# Shaping a minibinder against a DUF1934 domain-containing protein

The target is a DUF1934 domain-containing protein from a Clostridiaceae bacterium: MKKENVSNTMNKSQQVIIHIISEQWVTGQVLEPMKFMTTGLLTHDEKNDEWTVSYDESEATGMTGTKTSLRLTKDGHVHFIRTGSVQMDVLFESGNHFLSQMETPFGLLDISILTNEVKGNLSEQGGELSLGYSLNVPQQEKISTKLNLTVAPKT

The starting binder has 86 residues: MRSLLELYNEAVEEFKRRKEEGEPPEALEEVAKEFFEEFIAFVSGSKKRYLKRKAEKVLEEHKDDPEQLMLLAGALVIQYYAFGGA

Predicted structure:
């Protein structure tokens, strides 16, 4: 069943099926990939001609109560936002570091994300979004991730 | 049914309570050790079982420093929840 977009905004949304593949590796070890499928929204910001894929996390990812959105900017970057029980706000720009400090009751954690690759092609027909990045957190081995989303209209 | 984030937050609150009440270092070490054991059990049956060895190494290397253990517990929880590692 097709949903109509809200006409009083610059944004139009449609329901989509999202296939997500997350591949990770640490130095010398490729980890078992995580694959899942969910329903969500593909939103077009008509004013800026930008696309956002959003979905609710579930018990399968351990983040029930979290909404995840990925906005593909005109410049080919991805703005990754989680809200709710888990909060994140990261800009993925190819070749750039995202640096953040997380304050905890026990001190500061310096978090570094190096973006290796950002690719995206989204339209009213859906499309694909791909991110490659490396996460570094104190006294942990660096983890590299390749994330692929395939987005298709629901129907 | 308790999520890893709930387990972590409970450990943080218990650690803070014991510290504010002036409990000895061994009582703080117990809170941290218990969380690491729960973390290890939690990840051992999942696709993120590689975090088991990291947690074991952190626990062994910092067993006498409960504040550092709790800080690094936070780092492990961040790694568990990072997108791409969800």
């Amino acid at each position: 069943m097709k949903k109509e977009n809200v006409s009083n905004t610059m944004n139009k949304s449609q329901q989509v099926i999202i296939h997500i593949i997350s591949e990770q590796w640490v130095t010398g070890q490729v980890l078992e990939p995580m694959k899942f499928m969910t329903t969500g929204l593909l939103t077009h910001d008509e004013k800026n001609d930008e696309w956002t894929v959003s979905y609710d996390e579930s018990e399968a990812t351990g983040m029930t109560g979290t909404k995840t959105s990925l906005r593909l900017t005109k410049d080919g970057h991805v703005h990754f936002i989680r809200t709710g029980s888990v909060q994140m706000d990261v800009l993925f720009e190819s070749g750039n570091h995202f640096l953040s400090q997380m304050e905890t009751p026990f001190g500061l954690l310096d978090i570094s994300i190096l973006t290796n690759e950002v690719k995206g092609n989204l339209s009213e027909q859906g499309g694909e979004l791909s991110l490659g990045y490396s996460l570094n957190v104190p006294q942990q081995e660096k983890i590299s991730t390749k994330l692929n989303l395939t987005v298709a209209p629901k129907t | 049914m308790r999520s890893l984030l709930e387990l972590y937050n409970e450990a943080v609150e218990e650690f803070k309570r014991r510290k504010e009440e002036g409990e000895p270092p061994e009582a703080l070490e117990e809170v941290a050790k218990e969380f690491f054991e729960e973390f290890i059990a939690f990840v051992s049956g999942s696709k993120k079982r590689y975090l088991k060895r990291k947690a074991e190494k952190v626990l062994e290397e910092h067993k006498d420093d409960p504040e550092q253990l709790m800080l690094l517990a936070g780092a492990l929880v961040i790694q568990y929840y990072a997108f791409g590692g969800a």

The site consists mainly of strands and loops. The target's Met102, Leu109 and Ile111 form a hydrophobic patch beside the loop bearing Pro105 and Phe106, while its Gln24, Glu32, Gln139 and Gln140 offer polar partners. The binder lays helix 4 across this surface, supported by helices 1 and 3.

All structures and changes in binding here come from computation, not measurement. Each variant is built on the best design so far, the incumbent, and compared with it.

## 1. Tyr50→Phe/Ala86→His

Following Tyr50→Phe/Ala86→His, how does the binder compare with the incumbent? It is predicted to bind comparably, so the starting design stays.

In helix 3, Phe50 keeps the tyrosine's contact with the target's Leu31 and adds Val26 and Ile143. The terminal His86 only grazes the target's Met34, and the binder's Phe83 and Gly84 lose backbone hydrogen bonds. Gains and losses may cancel.

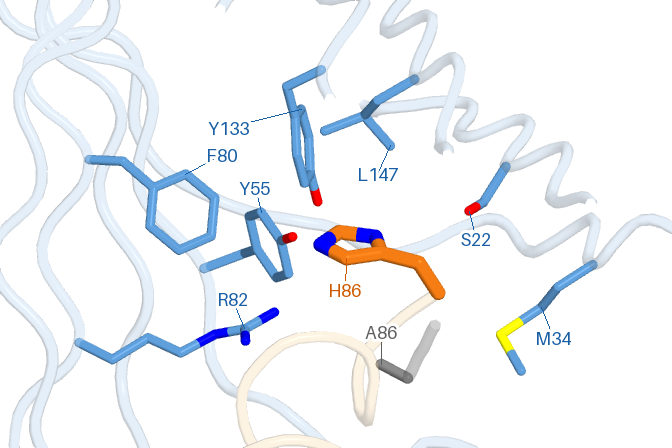
Ala86→His near the target's Met34 and Arg82, with the old side chain gray, the new one orange and target residues blue. Each close-up shows one of several predicted models, with close polar atoms joined by dashes; a bond that most other predictions lack is treated as absent in the text.

## 2. Leu72→His/Ala82→Asp

Is the Leu72→His/Ala82→Asp variant a poorer binder? No, it is modelled as equivalent, and neither mutation is kept.

Both helix 4 residues previously just brushed the target. His72 now hydrogen-bonds to the target's Gln140, and Asp82 rests against its Leu135. Placing a charge beside a hydrophobic side chain may offset the new bond.

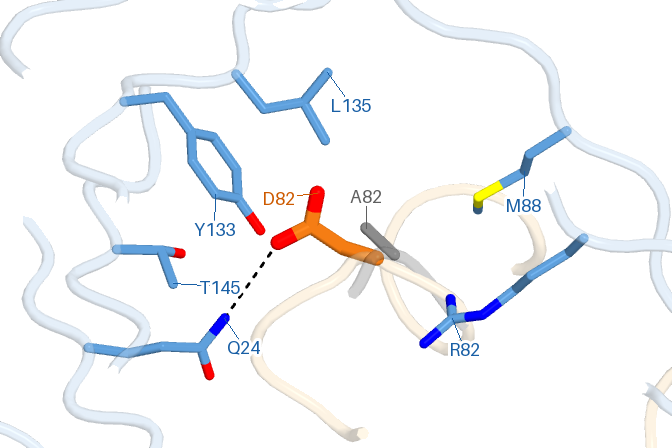
Ala82→Asp with the target's Arg82, Tyr133 and Leu135.

## 3. Lys16→Leu/Lys54→Arg

Does binding drop with Lys16→Leu/Lys54→Arg? No, predicted binding climbs, and this variant becomes the incumbent.

In helix 1, Lys16 hardly reached the target's Pro105, whereas leucine settles against both Pro105 and Phe106, a natural match for their nonpolar rings. In helix 3, Arg54 retains the hydrogen bond to the backbone of the target's Glu141 and adds packing there and on Ile143. The binder's Arg49 loses its salt bridge to the target's Glu32. Either mutation, or both, could explain the gain.

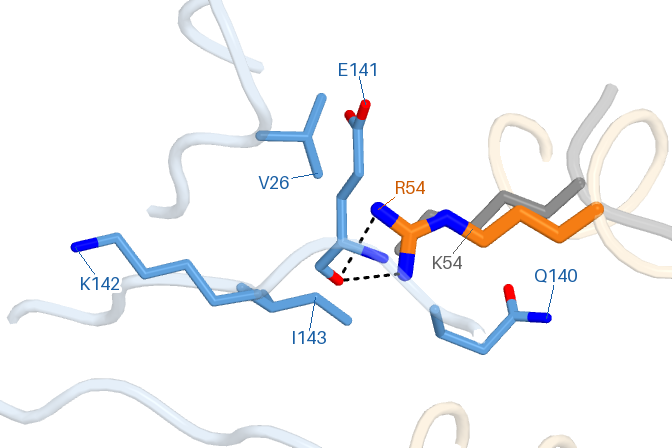
Lys54→Arg beside the target's Gln140, Glu141 and Ile143.

## 4. Gly84→Thr

Does Gly84→Thr loosen the binder's hold? No, the computed hold becomes firmer, and the threonine is carried forward.

This residue lies in the tail after helix 4. Glycine made a backbone hydrogen bond to the target's Ser22; threonine instead packs against its Met34. The branched side chain may help by adding surface and restraining a flexible tail.

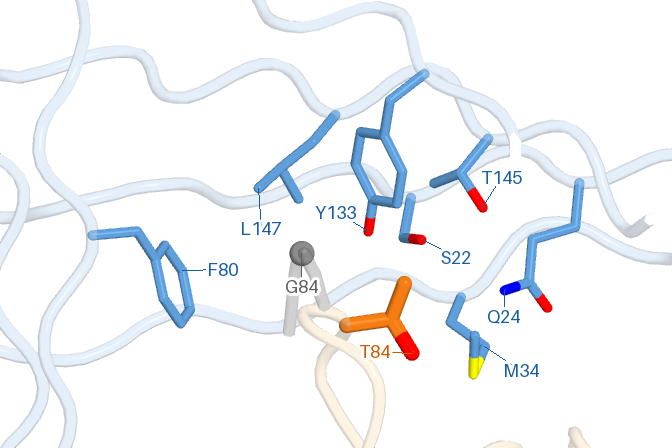
Gly84→Thr near the target's Ser22, Gln24 and Met34.

## 5. Phe15→Arg/Tyr80→Phe

How does Phe15→Arg/Tyr80→Phe compare with the incumbent? It is predicted to bind far worse and is discarded.

Arg15, in helix 1, still meets the target's Phe106, but replaces an aromatic partner with a charged one, and the binder's Leu16 loses that contact. In helix 4, position 80 goes from skimming the target's Thr61 to having no stable contact. Disrupted hydrophobic packing is a plausible cause, though the mutations are not tested separately.

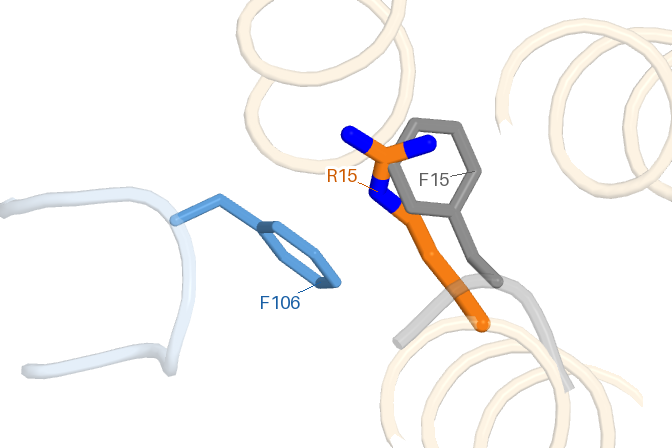
Phe15→Arg against the target's Phe106.

## 6. Val12→Met

Is the Val12→Met variant a poorer binder? Yes, a much poorer one in the prediction, so valine stays.

Valine in helix 1 touches the target's Phe106, and methionine reaches Pro105 as well. Meanwhile the binder's Leu71 shifts from the target's Phe106 and Gly107 to Thr104. The longer side chain may disturb how the loop sits between the helices, although the contacts hardly explain so large a loss.

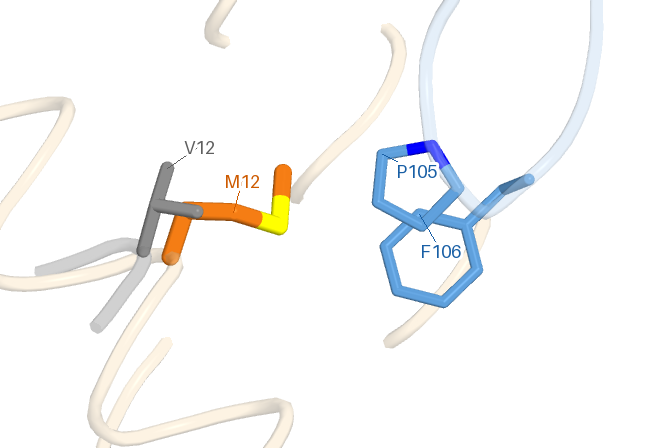
Val12→Met beside the target's Pro105 and Phe106.

## 7. Ala82→Tyr/Ala86→Leu

Does binding drop with Ala82→Tyr/Ala86→Leu? Yes, modelled binding falls, and both alanines remain.

Where alanine made only glancing contact, Tyr82 packs against the target's Val86 and Met88. Leu86 leaves the target's Thr61 for Leu147 and a backbone hydrogen bond to Arg82. However, the binder's Tyr50 and His62 lose hydrogen bonds to the target's Gln24 and Gln139, suggesting that the added bulk shifts the binder.

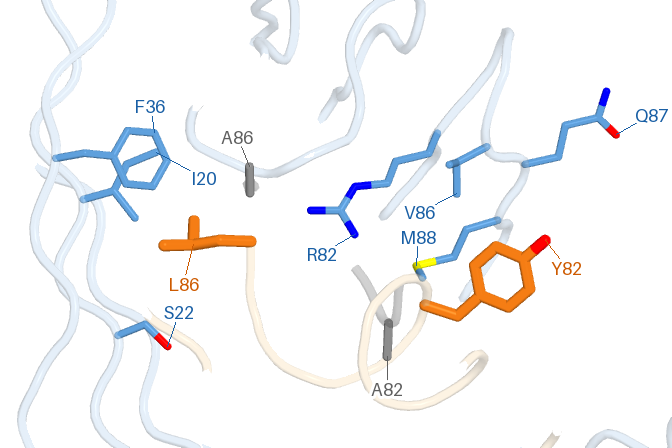
Ala82→Tyr/Ala86→Leu near the target's Phe36, Arg82, Val86 and Met88, with the old binder laid onto the new pose.

## 8. Leu71→Phe

Does Leu71→Phe weaken the grip on the target? No, the predicted grip tightens, making this the new incumbent.

Leucine in helix 4 already lies against the target's Phe106, Gly107 and Leu109. Phenylalanine keeps these partners and extends to Leu108 and Pro138. Its broad ring probably covers this nonpolar surface more fully, outweighing the contacts lost by the binder's His62 and Ala75.

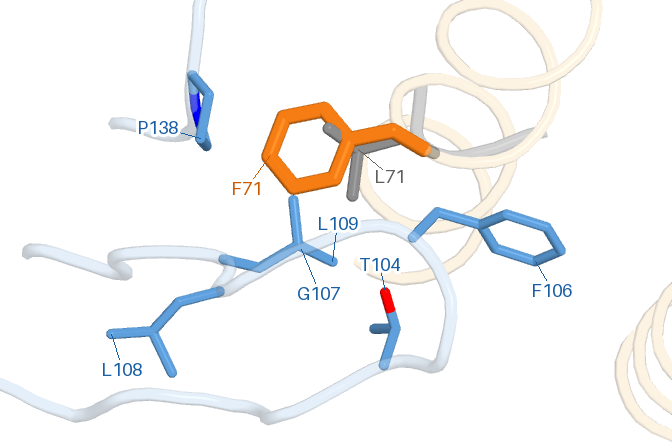
Leu71→Phe among the target's Phe106, Gly107, Leu108, Leu109 and Pro138.

## 9. Val58→Ile/Phe83→Ile

Following Val58→Ile/Phe83→Ile, how does the binder compare? It is predicted to bind better, and both mutations are kept.

Position 58, in helix 3, only grazes the target's Gln140 either way. At the end of helix 4, Phe83 sat in a hydrophobic cluster including the target's Phe80, Met88 and Tyr133. Ile83 instead meets Gln24 and Ile143, with a backbone hydrogen bond to Gln24. The binder's Tyr50 and Arg54 gain hydrogen bonds to the target's Glu141 and Gln139, and its Tyr8 reaches the target's Met102. A better overall seating may repay the lost cluster, but neither mutation can take sole credit.

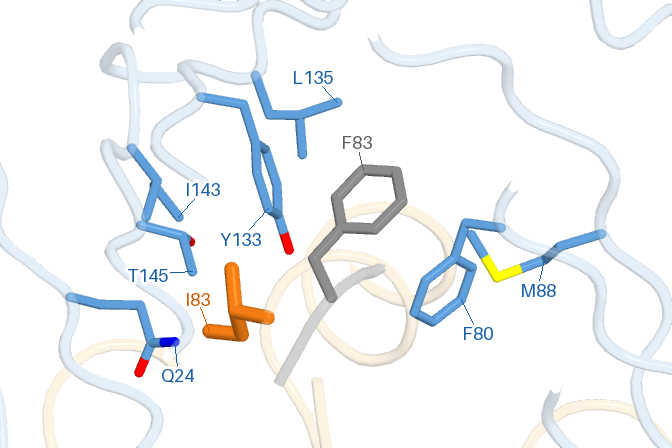
Phe83→Ile with the target's Gln24, Phe80, Met88, Tyr133 and Ile143.

## 10. Ile83→Gln

Is the Ile83→Gln variant a poorer binder? Yes, it is computed to be far poorer, and isoleucine stays.

Glutamine still touches the target's Gln24 but abandons Ile143, and its backbone hydrogen bond moves to Arg82. The binder's Tyr8 and Tyr50 also lose their recently gained contacts. This position seems to need a nonpolar side chain to steady the wider interface.

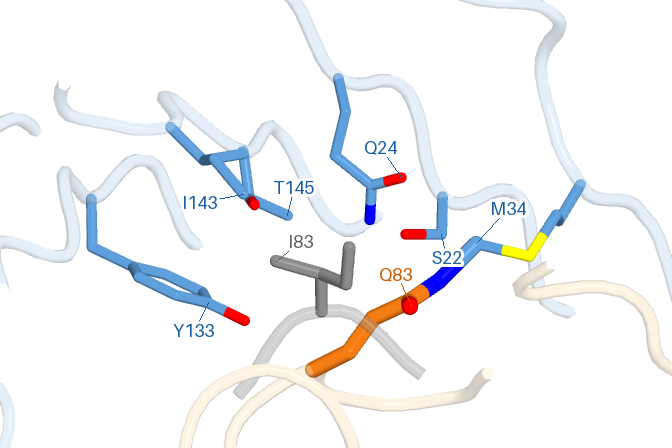
Ile83→Gln near the target's Gln24 and Ile143.

## 11. Gly74→Phe

Does binding drop with Gly74→Phe? Yes, it is predicted to drop, so the incumbent stands.

Glycine in helix 4 scarcely touches the target's Leu109. Phenylalanine packs on Met102, Thr104 and Leu109, but the binder's Tyr8 and Ile78 lose their contacts with the target's Met102 and Leu109, respectively. The ring apparently competes for surface that its neighbours already cover.

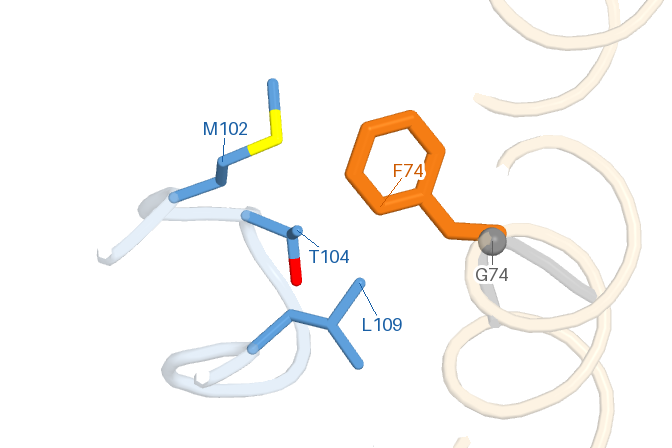
Gly74→Phe against the target's Met102, Thr104 and Leu109.

## 12. Ala75→Trp

Does Ala75→Trp reduce the binder's hold? Yes, the modelled hold is greatly reduced, and the mutation is dropped.

Alanine in helix 4 rests on the target's Gln140. Tryptophan spreads over Leu109, Asp110, Ile111, Val137 and Pro138, yet the binder's Tyr50 and Arg54 lose their hydrogen bonds to the target's Glu141 and Gln139. The large ring probably acts as a wedge, gaining local contact at the expense of overall fit.

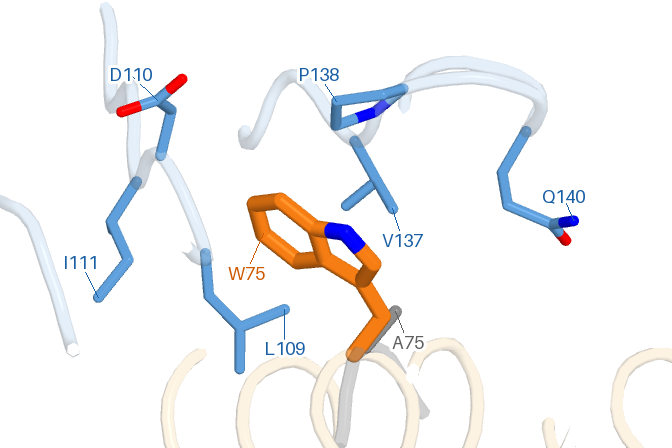
Ala75→Trp among the target's Leu109, Ile111, Val137, Pro138 and Gln140.

## 13. Leu72→Arg

How does Leu72→Arg compare with the incumbent? It is expected to bind worse, so leucine remains.

Both side chains pack from helix 4 onto the target's Gln139, and arginine adds a hydrogen bond to it. The binder's Arg54, however, loses its bond to that residue's backbone. The arginines may compete for the same loop. Polarity alone seems an unlikely cause, since histidine was tolerated here in variant 2.

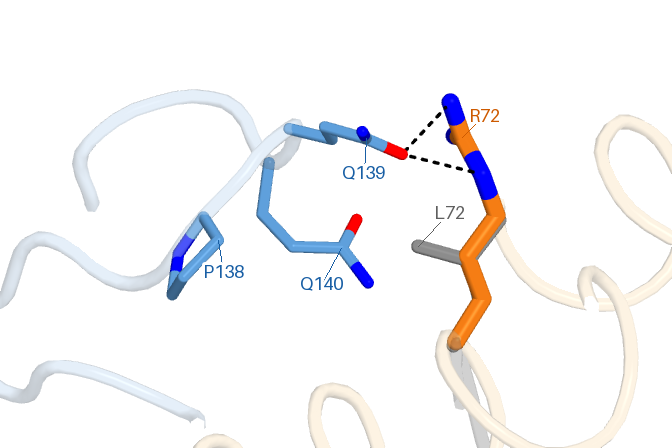
Leu72→Arg beside the target's Pro138, Gln139 and Gln140.

## 14. Arg2→Lys/Ile78→Val

Is the Arg2→Lys/Ile78→Val variant a poorer binder? No, it is predicted to be about equivalent, and the incumbent is retained.

Position 2, near the N-terminus, has no lasting target contact in either form. In helix 4, Val78 keeps the target's Ile111 but gives up Met102, Leu109 and Val137. The contacts do not explain why this costs so little.

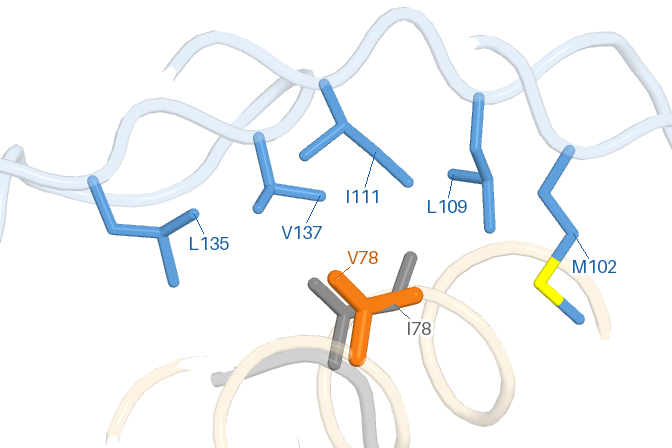
Ile78→Val with the target's Met102, Leu109, Ile111 and Val137.

## 15. Tyr8→Trp/Tyr80→Ile

Does binding drop with Tyr8→Trp/Tyr80→Ile? Yes, computed binding declines, and both tyrosines stay.

In helix 1, Trp8 keeps the target's Met102 and adds Thr104. In helix 4, Ile80 cannot replace the tyrosine's hydrogen bond to the backbone of the target's Thr61. The salt bridge from the binder's Arg49 to the target's Glu32, present again in the incumbent, also disappears. These polar losses may outweigh the extra packing, but either mutation could be responsible.

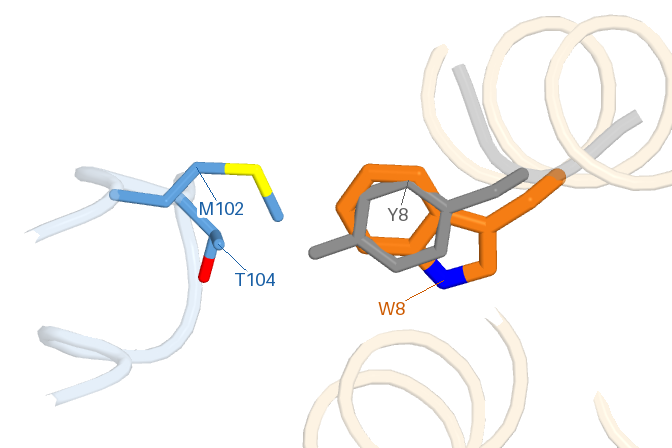
Tyr8→Trp beside the target's Met102 and Thr104.

## What this target wants from a binder

The best design is variant 9, carrying Lys16→Leu/Lys54→Arg/Val58→Ile/Leu71→Phe/Phe83→Ile/Gly84→Thr. It is predicted to bind far better than the start, with a confidently modelled interface.

Its sequence is: MRSLLELYNEAVEEFLRRKEEGEPPEALEEVAKEFFEEFIAFVSGSKKRYLKRRAEKILEEHKDDPEQLMFLAGALVIQYYAITGA

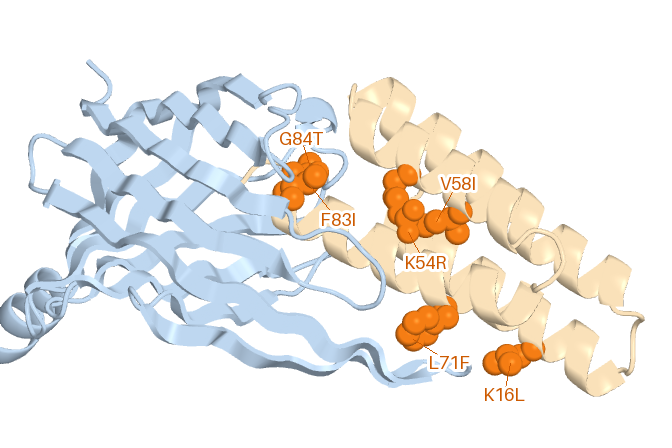
The final complex, with the target pale blue, the binder pale orange and the side chains that differ from the start shown as orange spheres.

The predictions favor a hydrophobic cradle for the target's Pro105–Phe106 loop, formed by the binder's Val12, Phe15, Leu16, Met70 and Phe71. Position 71 benefits from an aromatic ring, while position 12 does better with compact valine than methionine. Further along helix 4, the binder's Ile78 covers the hydrophobic patch, though valine appears tolerable, and its Gln79 and Tyr81 extend the packing. Position 83 prefers nonpolar isoleucine to glutamine, and position 84 threonine to glycine.

Polar contacts complete the modelled fit: the binder's Arg49 pairs with the target's Glu32, its Tyr50 and Arg54 hydrogen-bond to the target's Gln139–Glu141 loop, and its Tyr80 bonds to the target's Thr61 backbone.

The predictions disfavor large rings at binder positions 74 and 75 and arginine at 72. Less certainly, since these mutations came in pairs, they disfavor charge at 15, replacing Tyr80, and enlarging 82 and 86 to tyrosine and leucine. Added contact tends to be a poor trade here when it displaces the contacts of other binder residues.